Nanobody variants against a Mycolicibacterium DUF4440 domain-containing protein

Target, the DUF4440 domain-containing protein: MADELFDVLIALEHRGWQSLCDGTGGDFCRDVLAEDVLLELGDGVIMDRVALTQTLGATQARMPPWTGYQIAGAHLLSVGAKAAAVEYIGTGYPGGGDPAFVATVCSVYRRTGRDWKLVLCRHTG

Starting nanobody (VHH): QVQLVESGGGVVQPGRSLRLSCAASGSTRPLVDVGWYRQAPGKQRELVASITILFSFTNYADSVKGRFTISRDNSKNTMYLQMNSLKPEDTAVYYCYADPVSSDDEYSTDVDEYWGQGTQVTVSS

Computed backbone of the complex, before any changes:
Amino acid sequence: MADELFDVLIALEHRGWQSLCDGTGGDFCRDVLAEDVLLELGDGVIMDRVALTQTLGATQARMPPWTGYQIAGAHLLSVGAKAAAVEYIGTGYPGGGDPAFVATVCSVYRRTGRDWKLVLCRHTG
Amino acid sequence: QVQLVESGGGVVQPGRSLRLSCAASGSTRPLVDVGWYRQAPGKQRELVASITILFSFTNYADSVKGRFTISRDNSKNTMYLQMNSLKPEDTAVYYCYADPVSSDDEYSTDVDEYWGQGTQVTVSS
């Protein structure tokens, strides 16, 4: 049960990171983001659904795709029947000799019907 | 809306360094990226460097790679361009820019760029 929930949520995290590699950020935002989602970046910038969808969708072509990513040390925090979080260390590789992006990530999901939607993602590091 | 003010330009000898600053003020709206363009007399405006708000991906013109470094300090709403090993061909008016996220349309690619008034950099022997 906890392993099944973990597998579902971490698959959504993988999909988000993969979308930075293959340019499918718009599909990810449409399918996975809650209407009230917030992303807090490590420098304190907060992005809502509109900002995320435009950045990862409409204007994603302005960013070079990442060459890869890594998720390490992931674990589930069960909050309740309709809420859970995963925490891990995420690494993104922009390529071209640029430094890797590294952050501790906490992603909180809320279940709506049978779907899990991302409501909060916080990057620290 | 966002207002951008450049500073740090001047006259320097070849091989020296300058640091440009761009301070942002006004209404806070999420940005897609920020950066610098330059324009020499009789030439087209060209991108010098940019940095994305999400994940801080940098992009540099080939002519400045390894010599110039863009950075941000979100706590001061300021970005910087460190220009090392300056050459006479770097002589130009340097403009900072910012591309905000539109609040009206998640899927719009119409982004109203904001531009500073420019700061002169002159590299002469």

The site included a largely helical stretch of the target from R49 to R62, hydrophobic strand residues such as L41, M47 and F101, and loop residues including D43, M63, W66 and P94. Numbering is sequential along each chain rather than by an antibody scheme. All structures and effects on binding were computed, and none was tested by experiment.

In the T58->N + S103->M mutant, predicted recognition of the target was poorer than in the starting design. Neither binder T58 in CDR2 nor S103 in CDR3 had held a steady target contact. The mutant could not be placed reliably, so the contacts offered no explanation, and the starting design stayed the running best.

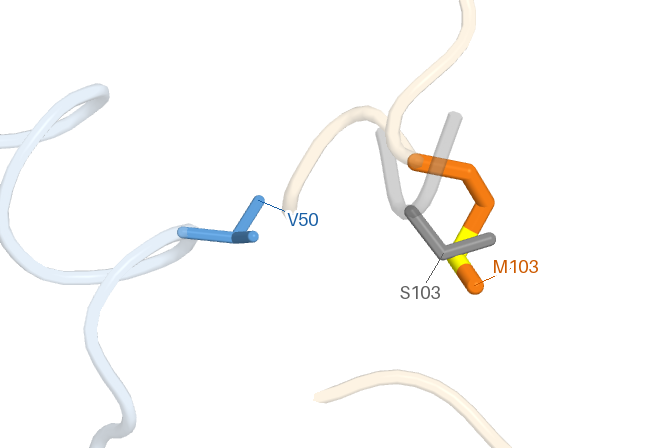
Binder S103->M near target V50, with the old side chain gray, the new one orange and target residues blue. Here and below, any dashes link polar atoms that lie close in one sampled model; only those that persist from model to model count as bonds in the text.

Next came F57->S, which left predicted binding about the same and was not kept. The CDR2 phenylalanine had rested against target M63, W66 and P94, whereas the small serine only grazed M63. Binder R72 lost its salt bridge to target D43 while binder E113 gained one to target R62, so a shifted interface may have compensated for the missing ring.

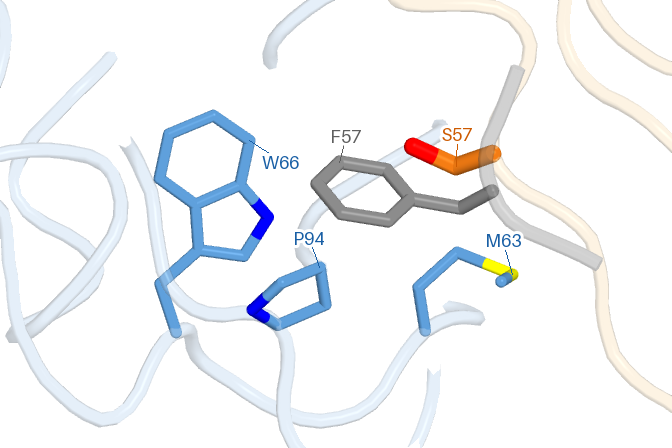
Binder F57->S beside target M63, W66 and P94.

The computed binding call for T52->F + D99->N was a gain. In CDR2, threonine had hardly reached target M63, while phenylalanine lay against both R62 and M63. In CDR3, the neutral asparagine gave up the aspartate's salt bridge to target R62. Added packing may have outweighed that loss, but neither change was made alone. Both passed into the new running best.

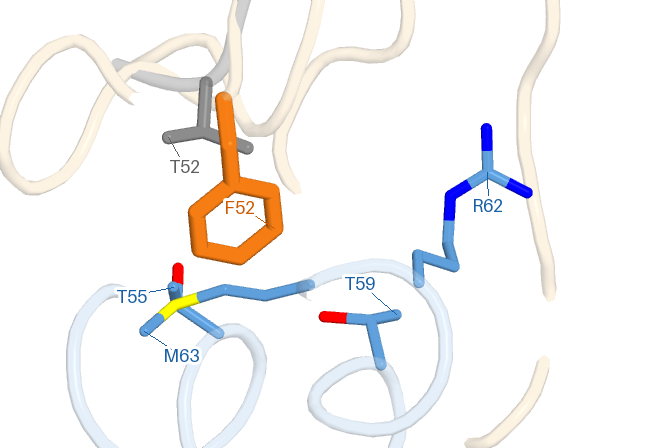
Binder T52->F with target T55, T59, R62 and M63.

The I53->R + N99->Q mutant, set against the running best, was a weaker predicted binder. Binder I53 in CDR2 had brushed target L41 and V45, and binder N99 had brushed target R62. No dependable pose emerged. A charge beside that hydrophobic pair may have been unfavorable, although the longer amide at position 99 could also have contributed.

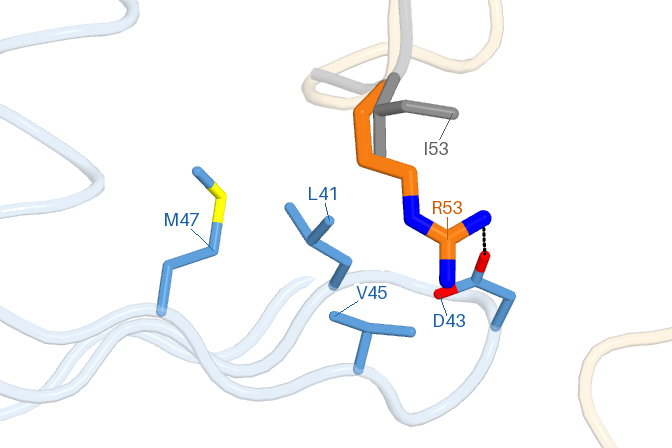
Binder I53->R near target L41, D43, V45 and M47.

With L54->G + S103->N, modeled recognition was far poorer than in the running best. Binder L54 in CDR2 had nestled among target L41, M47, T55 and L56, and binder S103 had made a backbone hydrogen bond with target Q54. The mutant had no convincing placement. Glycine removes the whole side chain and loosens the backbone, which made it the likelier cause.

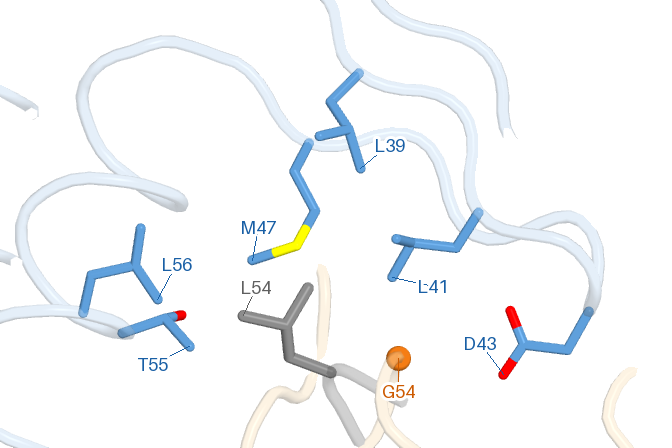
Binder L54->G among target L41, M47, T55 and L56.

The next pair, L31->M + S103->E, did not appreciably alter predicted binding and was not kept. Position 31 in CDR1 lost a marginal contact with target M47, and position 103 lost its backbone hydrogen bond with target Q54. Binder S108 picked up a bond to Q54, perhaps offsetting some of the polar contacts that disappeared.

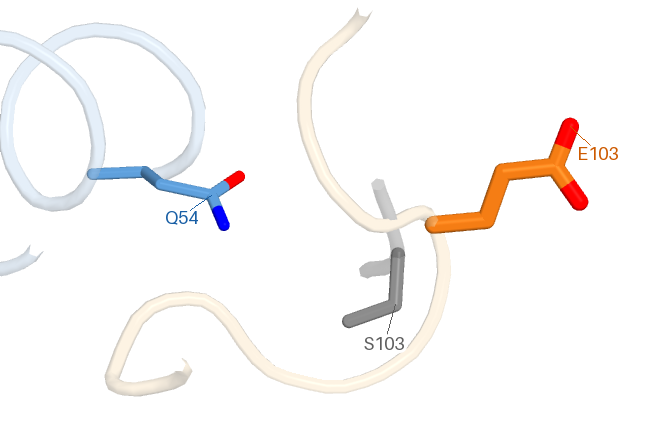
Binder S103->E beside target Q54.

For F57->I + Y107->F, the prediction was a gain in binding. The CDR2 phenylalanine had been lying against target P64 and P94, and the branched isoleucine met M63 and P94. In CDR3, position 107 exchanged packing against target T53 for a glancing contact with A58. Binder T58 also gained hydrogen bonds to target D98, possibly because CDR2 sat differently. The credit could not be divided, and both changes joined the running best.

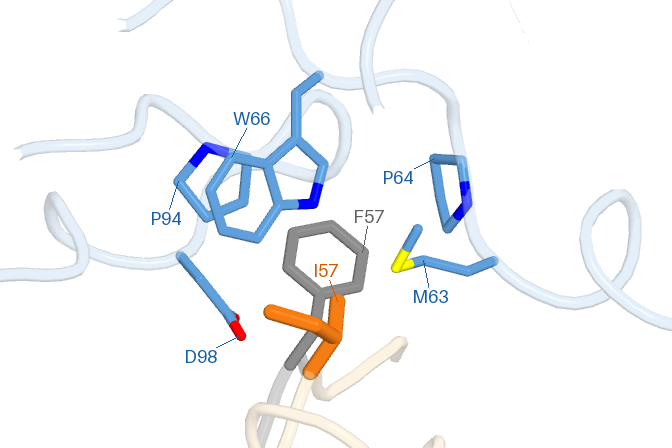
Binder F57->I with target M63, P64, W66, P94 and D98.

Compared with that running best, L54->A + S103->G was predicted to bind more weakly. Alanine only skimmed target L41, M47 and T55 and no longer reached L56. Binder S103 had no steady contact to lose, and glycine there lightly touched target V50 and Q54. As with the earlier glycine at binder position 54, the result suggested that this patch needed leucine's nonpolar bulk.

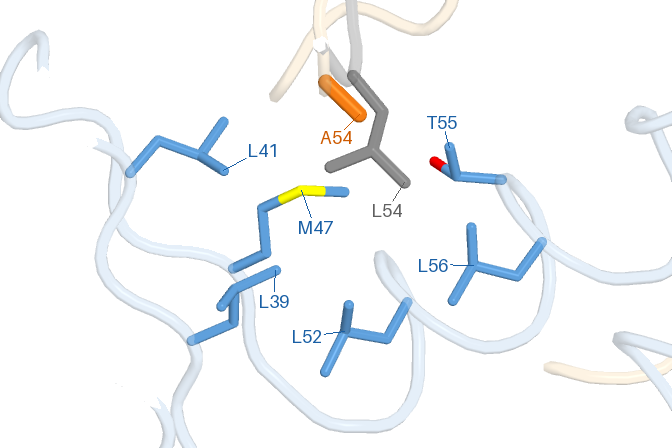
Binder L54->A among target L41, M47, T55 and L56.

In the I57->M + S103->A mutant, predicted recognition fell below that of the running best. Methionine kept contact with target M63 but traded P94 for W66, while binder position 103 stayed out of contact. A flexible side chain may have fitted less well than isoleucine, but contacts were also gained and lost elsewhere, leaving the cause uncertain.

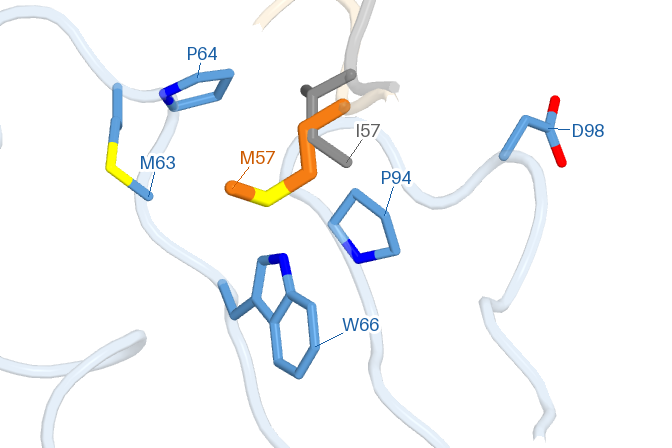
Binder I57->M with target M63, W66 and P94.

The single change V32->D hurt predicted binding severely. This CDR1 valine had sat just within reach of target T55, T59 and R62, and the aspartate mutant gave no reliable pose. Despite the nearby arginine, a carboxylate here probably paid too much for shedding water. Light contacts did not mean that a position would accept any chemistry.

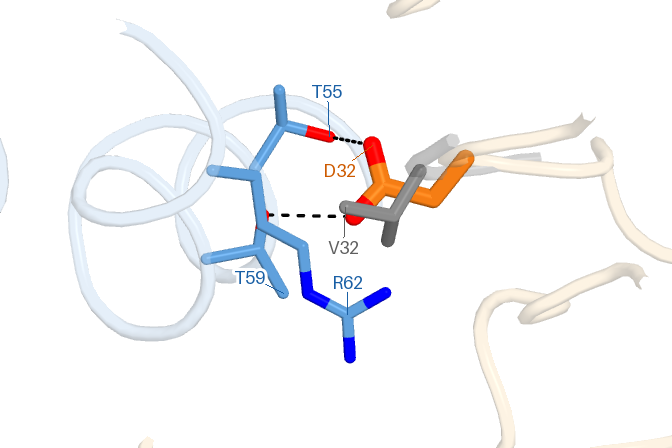
Binder V32->D near target T55, T59 and R62.

The modeled binding call for F55->K was a loss. The CDR2 ring had packed against target L20, W66 and F101, whereas lysine lay against target D43. Binder T58 also lost its hydrogen bonds to target D98. The hydrophobic, largely aromatic cluster apparently suited a ring, and bringing a positive charge near an acid did not make up for leaving it.

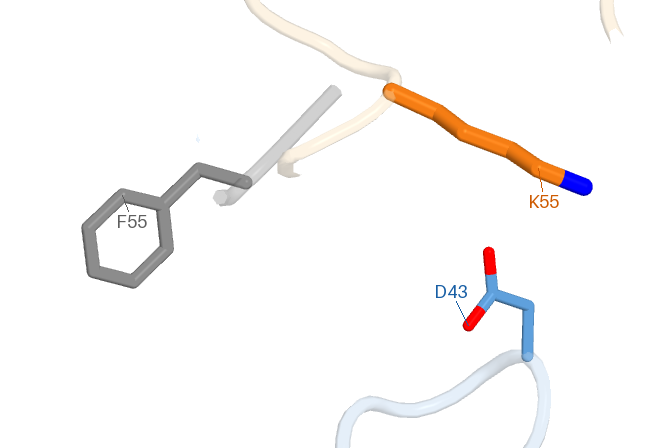
Binder F55->K beside target D43, with the old binder laid onto the new pose.

The S102->R mutant was predicted to bind about as well as the running best and was not kept. This CDR3 position made a backbone hydrogen bond with target Q54 with either residue. Such a bond need not depend on the binder's side chain, which may explain why a long, charged replacement made so little difference.

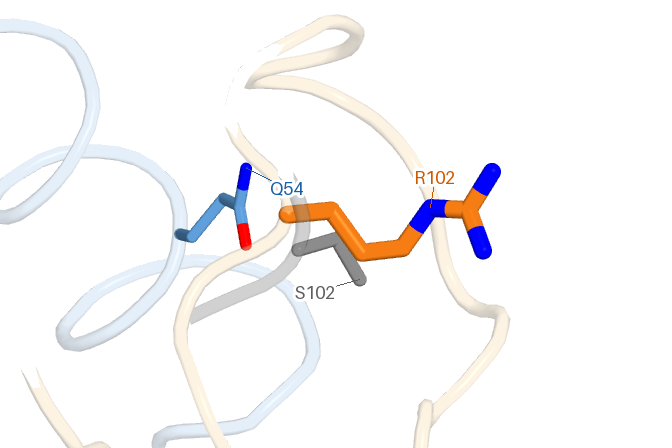
Binder S102->R beside target Q54.

With P100->I, predicted recognition was greatly improved, and the mutant became the running best. Neither residue at this CDR3 position made steady contact with the target, so the effect appeared indirect. Binder V32 gained packing against target A58, binder F52 shifted from target T55 to T59, and binder S103 regained its backbone bond with target Q54. The salt bridge from binder D33 to target R62 was lost. Removing proline's backbone constraint may have let the loop settle more favorably.

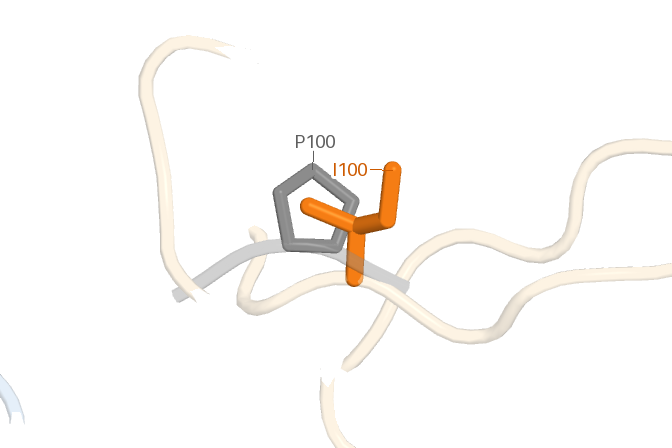
Binder P100->I, with no target residue close enough to be drawn.

Then came F52->W + T109->Q, which left predicted binding essentially unchanged and was not kept. Tryptophan covered the same target residues as phenylalanine, T59, R62 and M63. In CDR3, glutamine retained the contact with target G57 and the backbone hydrogen bond with R62, and also reached A61. The extra bulk brought no evident benefit.

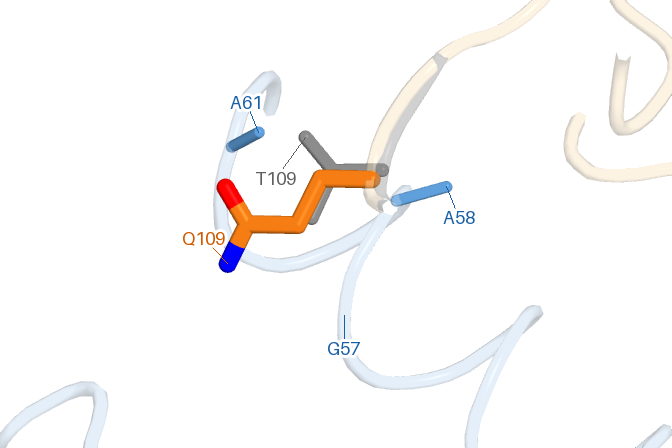
Binder T109->Q with target G57, A58 and A61.

The computed call for F52->T + S108->E was no change, so the running best stood. Restoring threonine kept only target M63 of the ring's three partners, while binder D33 recovered its salt bridge to target R62. Position 108 in CDR3 grazed target Q54 either way. The ring at binder position 52 thus seemed dispensable in this background.

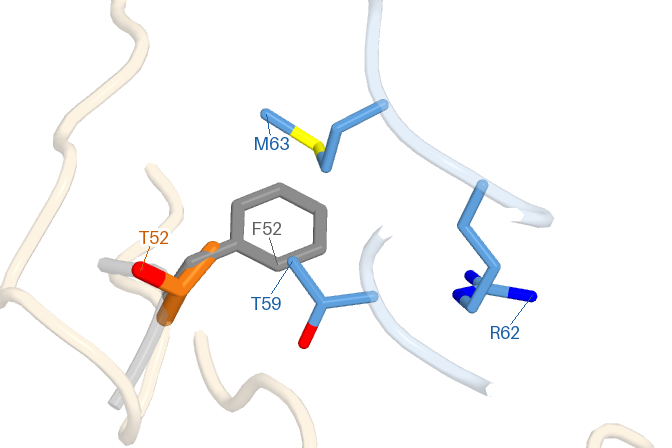
Binder F52->T with target T59, R62 and M63.

Set against the running best, S108->E + T109->V was an equivalent predicted binder and was not carried forward. Glutamate stayed at the fringe of target Q54. Valine still lay against target G57, though the backbone bond with R62 went, as did a hydrogen bond from binder E106 to target T53. Those bonds appeared to contribute little on balance.

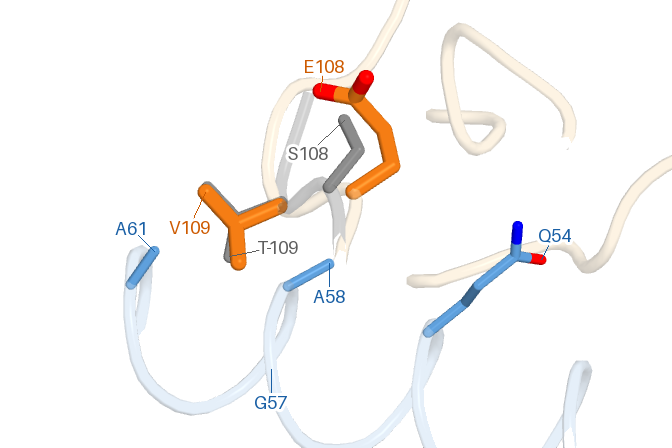
Binder S108->E + T109->V with target Q54, G57, A58 and A61.

With T109->V alone, modeled recognition matched that of the running best, which was retained. Valine, similar to threonine in shape but lacking the hydroxyl, contacted target G57, A58 and A61 and kept the backbone bond with R62. This helical surface seemed to accept polar and nonpolar side chains alike.

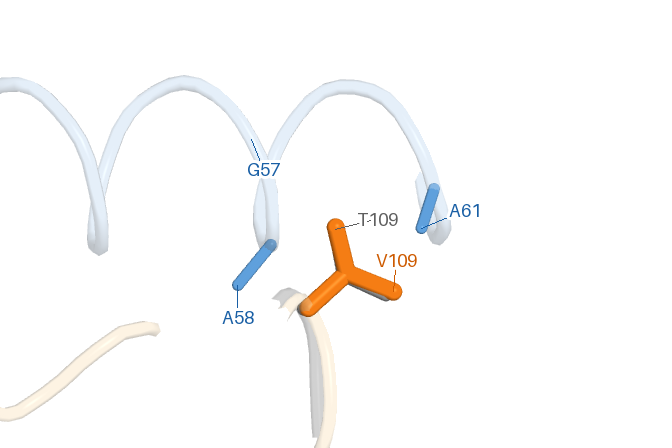
Binder T109->V with target G57, A58 and A61.

The change F52->A made no real difference to predicted binding and was not kept. Alanine held on to target M63 but lost T59 and R62, while binder I57 moved from target M63 to W66. Together with the tryptophan and threonine mutants, this suggested that size at binder position 52 mattered little by this stage.

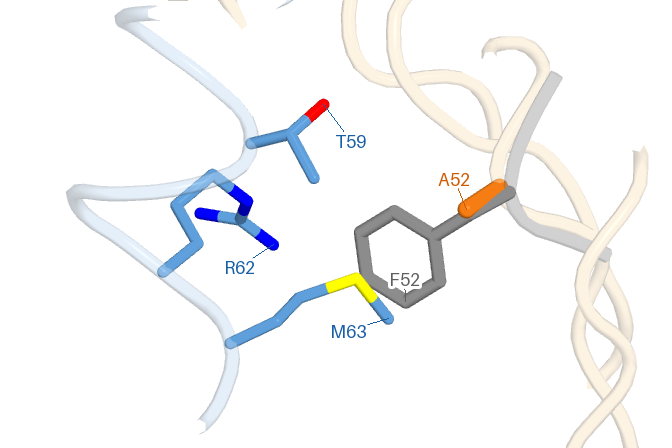
Binder F52->A with target T59, R62 and M63.

The best design overall carried T52->F + F57->I + D99->N + P100->I + Y107->F and was predicted to bind far better than the starting nanobody.

Final sequence: QVQLVESGGGVVQPGRSLRLSCAASGSTRPLVDVGWYRQAPGKQRELVASIFILFSITNYADSVKGRFTISRDNSKNTMYLQMNSLKPEDTAVYYCYANIVSSDDEFSTDVDEYWGQGTQVTVSS

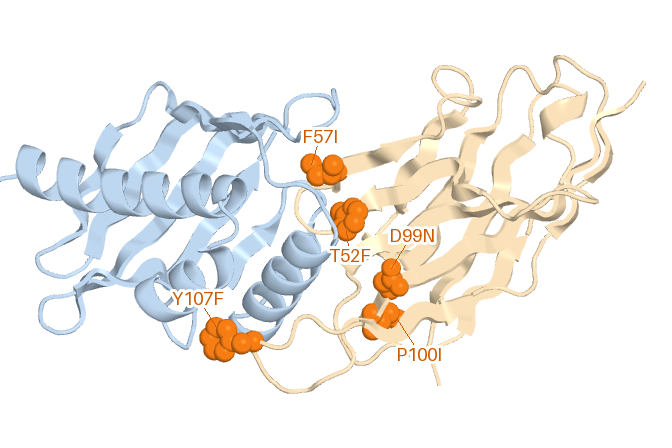
The whole final complex, with the target pale blue, the binder pale orange and the side chains that differ from the start as orange spheres.

The predictions favored a hydrophobic anchor in CDR2: leucine at binder position 54 against target L41, M47, T55 and L56, and an aromatic ring at 55 against target L20, W66, F101 and H123. Isoleucine at binder 57 fitted beside target M63 and P94, though its benefit was never isolated. Around this core, binder S56, R72 and N74 made polar contacts with target D43. CDR3 supplied backbone hydrogen bonds to target Q54 and R62, and a salt bridge from its E106 to target R49.

The clearest predicted gain came from isoleucine in place of proline at binder position 100, which had no steady target contact. Binder positions 52, 102, 108 and 109 tolerated the alternatives tried late in the series. The models argued against an acid at binder 32 and lysine at 55 and, on the evidence of paired changes, against shrinking L54 or placing arginine at 53.